Designing a minibinder for a Thermaceae head-tail adaptor protein

The target is a head-tail adaptor protein from Thermaceae.

Target sequence: MNNVLARIYTTKQRLDAGFRVDEIGALLLEQPAQLVSPTRPWERAAALEGIFSATLYVQSAEDLTPSDIAVTEDLASGQSRQWRILRHANSGPEWRLELASREVRRGP

Starting binder sequence: MLKLNKSAAHATREELRELAKEAKRILNSDDEELAEFIKMAGGGPNKSREDFLEAVLLVMMFADEEGESDKEHLKLFKRIVRIVDRIVEEQKAQ

The structures and binding effects described here are all inferred by computation rather than observed in experiments.

Round 1 mutates binder Thr12 to Ser and Met61 to Ala, and the result is predicted to bind worse than the starting design, which remains the baseline. Ala61 keeps a backbone hydrogen bond to target Arg87 but loses methionine's packing against target Trp42 and Ser53. Thr12 had little contact to give up, so the lost packing is the likelier cause.

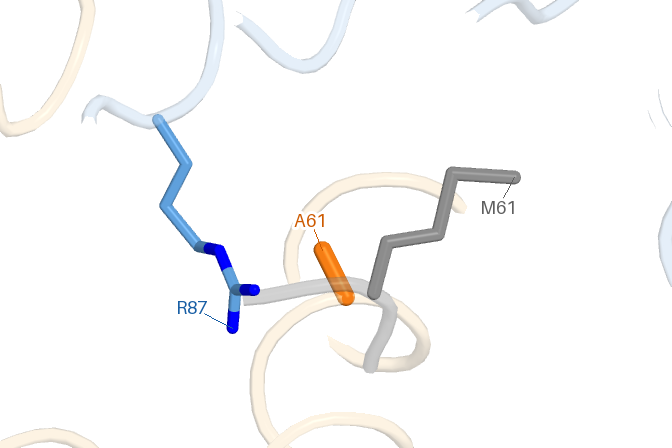
Binder Met61 to Ala, overlaid near target Arg87, with the old side chain gray, the new one orange and the target blue. Throughout, dashed lines are the polar contacts of just the one model drawn; the text goes by what most predictions agree on, which may be fewer bonds.

Round 2 changes binder Asp64 to Tyr and Val81 to Tyr, which is predicted to diminish binding greatly. Asp64 formed a salt bridge with target Arg40, and Val81 rested against target Glu49. The variant cannot be placed reliably, so lost charge pairing and added bulk are only possible explanations.

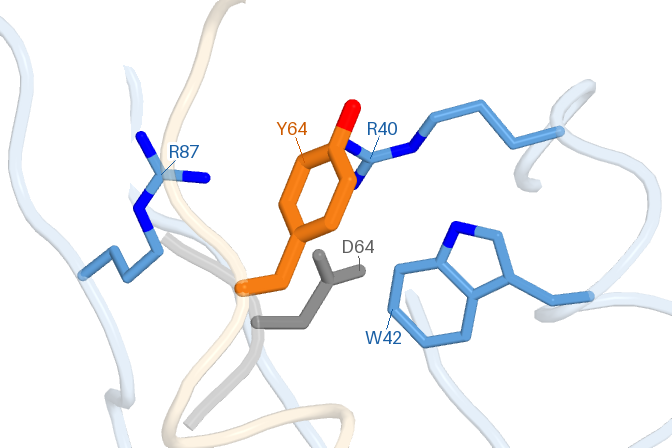
Binder Asp64 to Tyr, with target Arg40, Trp42 and Arg87.

In round 3, binder Ala8 to Lys and Glu54 to Asp give a design predicted to bind worse. Position 8 stays peripheral. The shorter Asp54 trades packing against target Ile51 for a salt bridge with target Arg84, and the binder shifts. A new salt bridge evidently need not improve the whole interface.

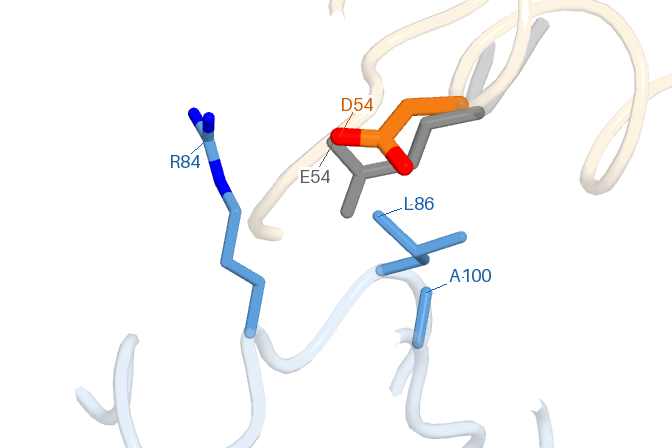
Binder Glu54 to Asp, overlaid near target Arg84, Leu86 and Ala100.

Round 4 mutates binder Arg49 to Glu and is predicted to diminish binding sharply. The arginine paired with target Glu49. No dependable binding arrangement emerges for the variant, but reversing the charge plausibly turns attraction into repulsion.

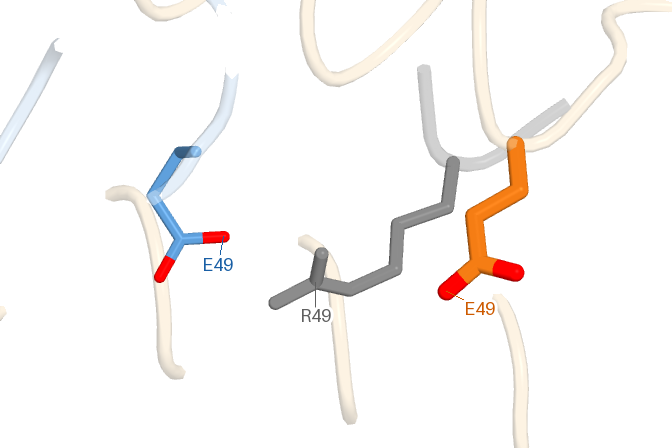
Binder Arg49 to Glu, overlaid on the baseline pose beside target Glu49.

Round 5 combines binder Asp70 to Trp with His73 to Arg, and the variant is predicted to bind worse. Trp70 still touches target Pro41 but loses the packing and salt bridge with target Arg40. Either residue at 73 lies against target Trp42, so suspicion falls mainly on the missing acid.

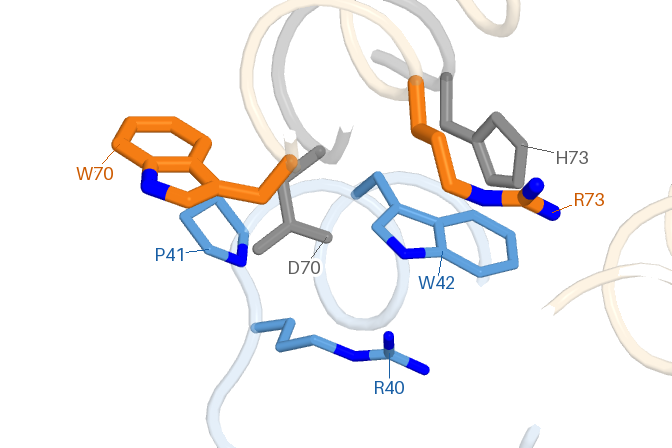
Binder Asp70 to Trp and His73 to Arg, with target Arg40, Pro41 and Trp42.

Round 6, binder Ala11 to Arg, is predicted to leave binding about the same. This loop position loses its backbone hydrogen bond to target Arg84 as the pose moves. New packing of binder Pro45 against target Phe19, and binder Phe62 against target Arg87, may compensate. The mutation is not kept.

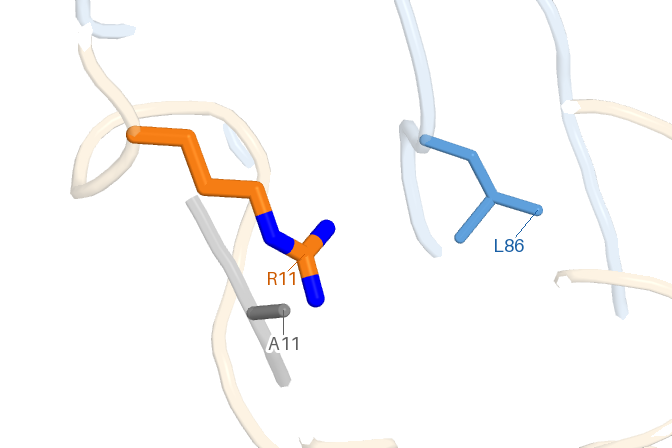
Binder Ala11 to Arg, overlaid near target Leu86.

Round 7 pairs binder Asp64 to Tyr with Val81 to Arg and is predicted to diminish binding. In a shifted pose, Arg81 gains a salt bridge to target Glu49, while Tyr64 gives up aspartate's bonds to target Arg40 and Arg87. The setback is smaller than in round 2, suggesting that, alongside Tyr64, arginine suits position 81 better than tyrosine does.

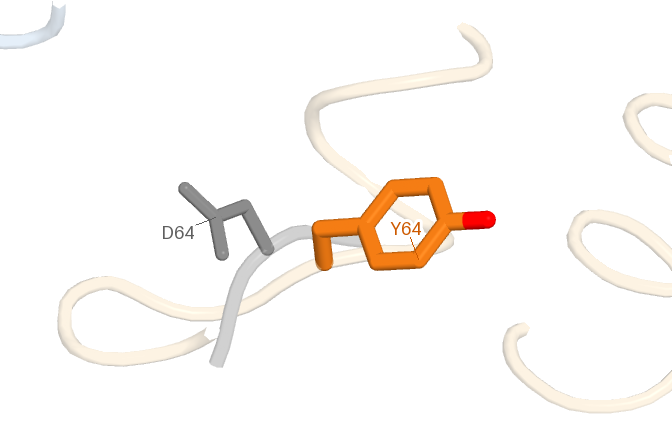
Binder Asp64 to Tyr, with the old binder overlaid on the new pose.

Round 8 changes Leu57 to Phe in the binder's third helix and is predicted to boost binding. Leucine touched target Ala46 and Ile51. Phenylalanine keeps both and also reaches target Trp42 and Ser53, so its broad ring probably fills this largely nonpolar patch more completely. Binder Arg13 also gains contact with target Leu86. This design becomes the baseline.

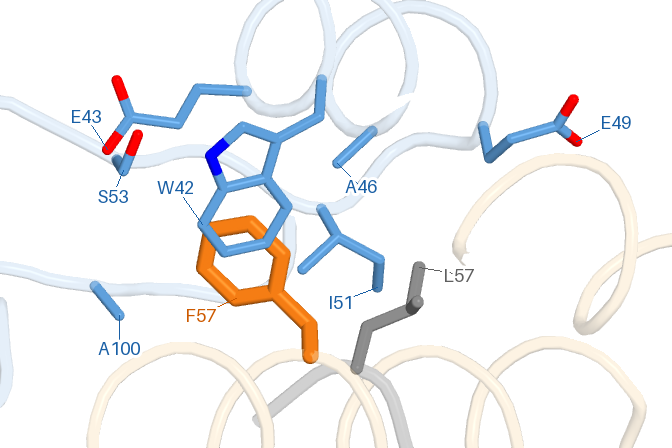
Binder Leu57 to Phe, with target residues including Trp42, Ala46, Ile51 and Ser53.

Round 9 introduces Asp70 to Gln and Leu74 to Arg in the binder's fourth helix, and the design is predicted to bind far worse. Neutral Gln70 hydrogen-bonds to target Trp42 but forfeits the salt bridge with target Arg40. Arg74 only grazes target Pro41 and Trp42, where leucine packed. Making this region more positive near Arg40 may add to the cost.

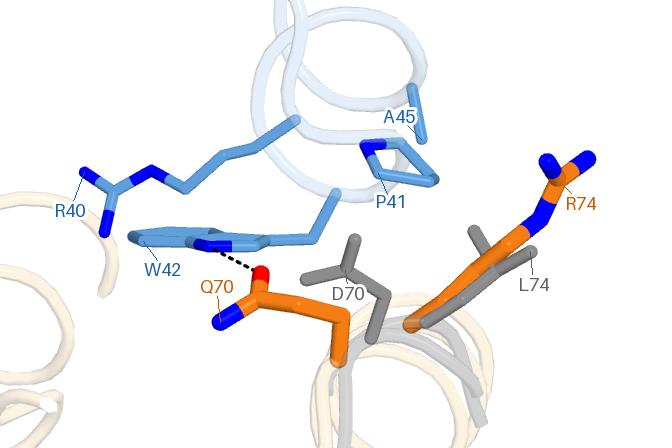
Binder Asp70 to Gln and Leu74 to Arg, with target Arg40, Pro41, Trp42 and Ala45.

In round 10, binder Leu53 to Gln is predicted to diminish binding greatly. The side chain moves from target Glu49 to target Ile51, while neighboring binder Glu54 loses its contacts with target Ile51 and Arg102, including a salt bridge. The polar replacement seems to disrupt packing beyond its own position.

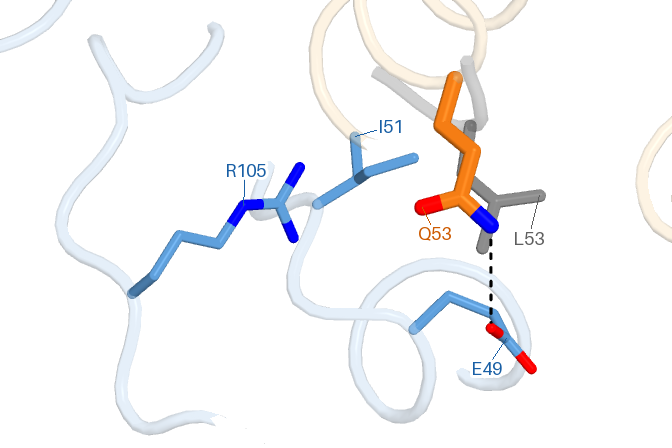
Binder Leu53 to Gln, with target Glu49, Ile51 and Arg105.

Round 11 mutates binder Ala23 to Leu and Glu54 to Tyr, giving a design predicted to bind better. Tyr54 sacrifices the salt bridge to target Arg102 but lies against target Ile51, Ser101 and Arg102. That wider coverage may explain the gain, although Leu23, which has no consistent target contact, could help indirectly. Both mutations enter the baseline.

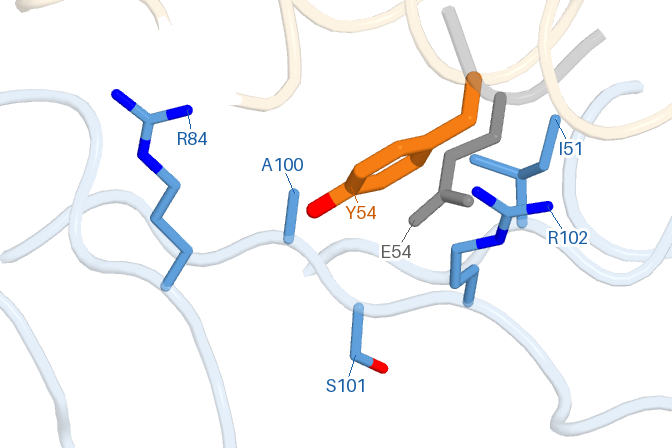
Binder Glu54 to Tyr, with target residues including Ile51, Ser101 and Arg102.

Round 12, binder Arg13 to Lys with Tyr54 to Glu, is predicted to diminish binding. Arginine's branched tip allowed hydrogen bonds to the backbone of target Ser67 and Ile85 alongside a salt bridge with target Asp68. Lysine loses these, though it touches target Leu86 and hydrogen-bonds to target His88. Glu54 recovers its bridge to target Arg102 but covers less surface than tyrosine, so either mutation could be responsible.

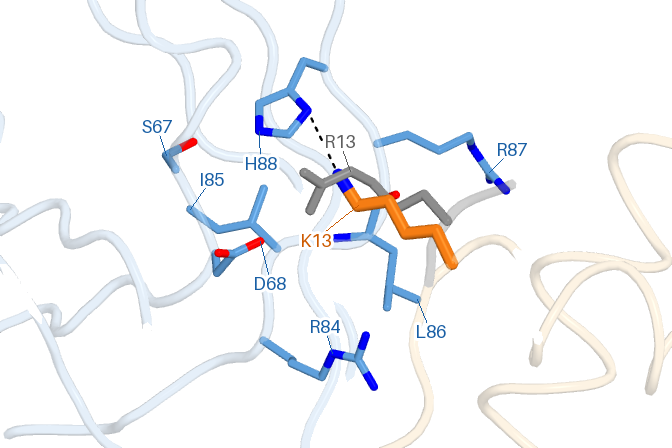
Binder Arg13 to Lys, with target residues including Ser67, Asp68, Ile85, Leu86 and His88.

With binder Arg13 to Glu and Phe57 to Leu, the round 13 design is predicted to bind far worse. Its placement is too uncertain for contacts to be read. An acid facing target Asp68 and the removal of the ring beside target Trp42 could both contribute.

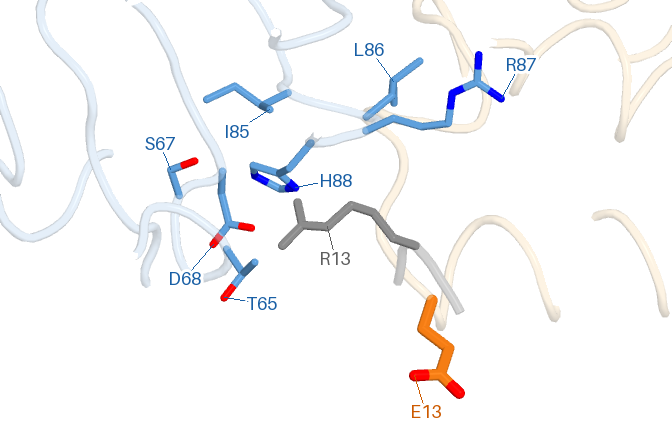
Binder Arg13 to Glu, overlaid on the baseline pose near target Ser67, Asp68 and Ile85.

Round 14 changes Glu50 to Leu and Met61 to Lys in the binder's third helix and is predicted to boost binding. Glu50 hardly reached target Arg102, whereas Leu50 settles against it and target Ile51. Lys61 preserves methionine's packing against target Trp42 and Leu86, and its charged tip adds salt bridges to target Glu43 and Glu98. Either mutation could supply the gain, and both join the baseline.

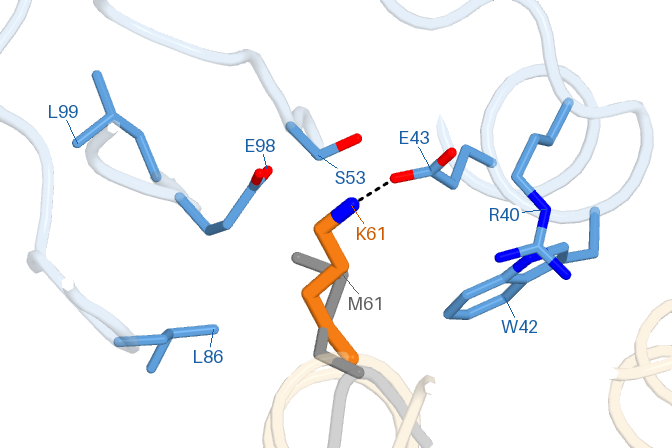
Binder Met61 to Lys, with target residues including Trp42, Glu43, Leu86 and Glu98.

Round 15 tries binder Phe57 to Trp and Lys61 to Met, and the variant is predicted to bind worse. Despite its size, Trp57 reaches nothing new and loses target Ser53. Met61 cannot pair with the target glutamates, and the bridge from binder Asp70 to target Arg40 also disappears. This fits a useful role for Lys61 without isolating it.

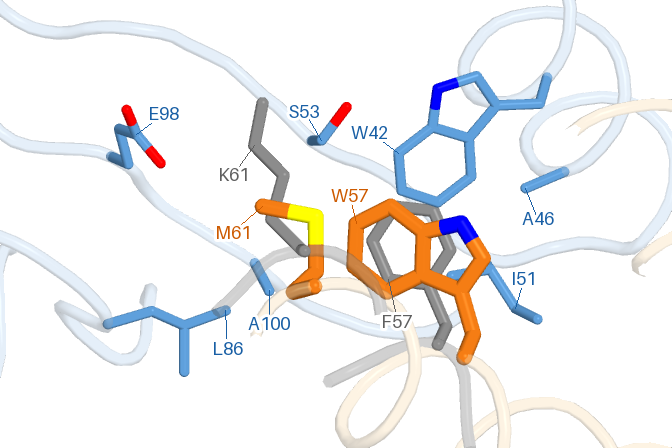
Binder Phe57 to Trp and Lys61 to Met, with target residues including Trp42, Ser53 and Glu98.

In round 16, binder Leu16 to Trp and Met60 to Leu leave predicted binding essentially unchanged. Trp16 rests against target Arg84 and Leu86, which leucine only skimmed, and Leu60 keeps the contact with target Trp42. Binder Ala8 loses a backbone hydrogen bond to target Arg84, perhaps offsetting the added packing. Neither mutation is kept.

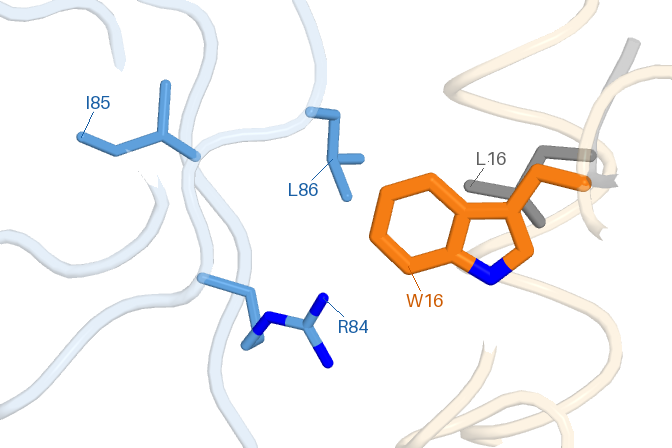
Binder Leu16 to Trp, with target Arg84, Ile85 and Leu86.

Round 17 mutates binder Phe62 to Pro and Asp70 to Glu, which is predicted to diminish binding. Proline, which often distorts helices, loses the backbone hydrogen bond to target Arg87. Glu70 still touches target Arg40 but loses that salt bridge and its contact with target Pro41, suggesting that length matters here as well as charge.

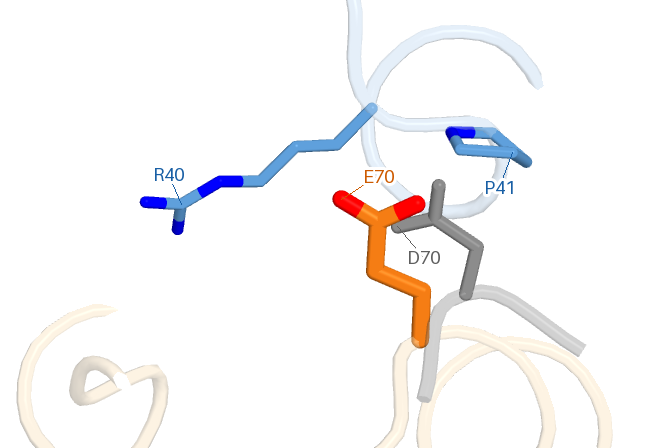
Binder Asp70 to Glu, with target Arg40 and Pro41.

Round 18 combines binder His10 to Asp with Leu74 to Asp, and the design is predicted to bind about as well as the baseline, which stays in place. Position 10 remains at the fringe of target Asp22 and Arg84. Asp74 gives up leucine's packing against target Pro41 and Trp42, and the contacts do not explain why this is tolerated.

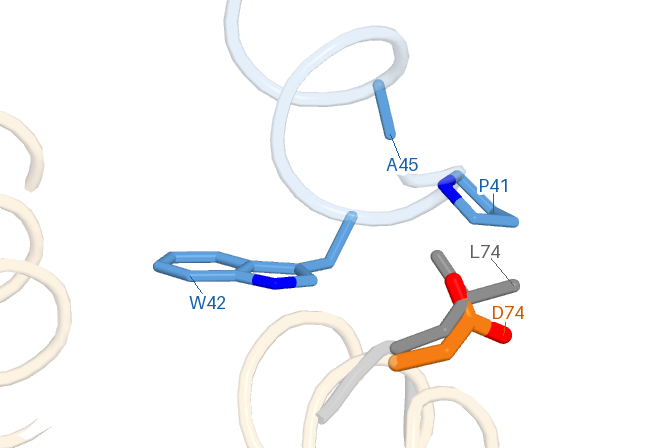
Binder Leu74 to Asp, with target Pro41, Trp42 and Ala45.

The best design overall comes from round 14 and carries Ala23 to Leu, Glu50 to Leu, Glu54 to Tyr, Leu57 to Phe and Met61 to Lys. It is predicted to bind far better than the starting design, with a confidently modelled interface.

Final binder sequence: MLKLNKSAAHATREELRELAKELKRILNSDDEELAEFIKMAGGGPNKSRLDFLYAVFLVMKFADEEGESDKEHLKLFKRIVRIVDRIVEEQKAQ

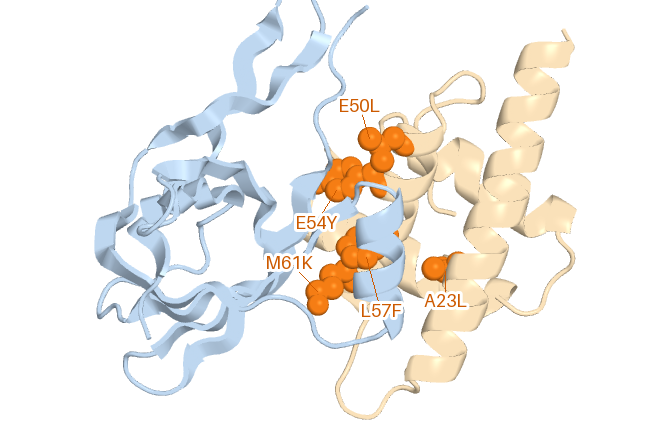
The final complex, with the target pale blue, the binder pale orange and the side chains that differ from the start as orange spheres.

For this target, the predictions favor a binder whose third helix covers the surface from target Trp42 to Ile51 and Arg102. Binder Phe57 and Leu53 have the clearest support, each having been tested alone. Leucine at 50, tyrosine at 54 and lysine at 61 are also favored, though only tested in combinations. The first two extend the packing, while lysine both packs and reaches target Glu43 and Glu98.

Around this core, the predictions favor well-placed complementary charges: binder Arg13 for target Asp68 and the nearby backbone, binder Arg49 for target Glu49, and binder Asp64 and Asp70 for target Arg40. Binder positions 10, 11, 16 and 60 appear more tolerant, and 74 need not be nonpolar. The models argue against reversing or removing the paired charges, putting glutamine at 53, trimming 61 to alanine or placing proline at 62. Even lysine at 13 or glutamate at 70 deserves caution, since each keeps its charge yet loses its modelled salt bridge.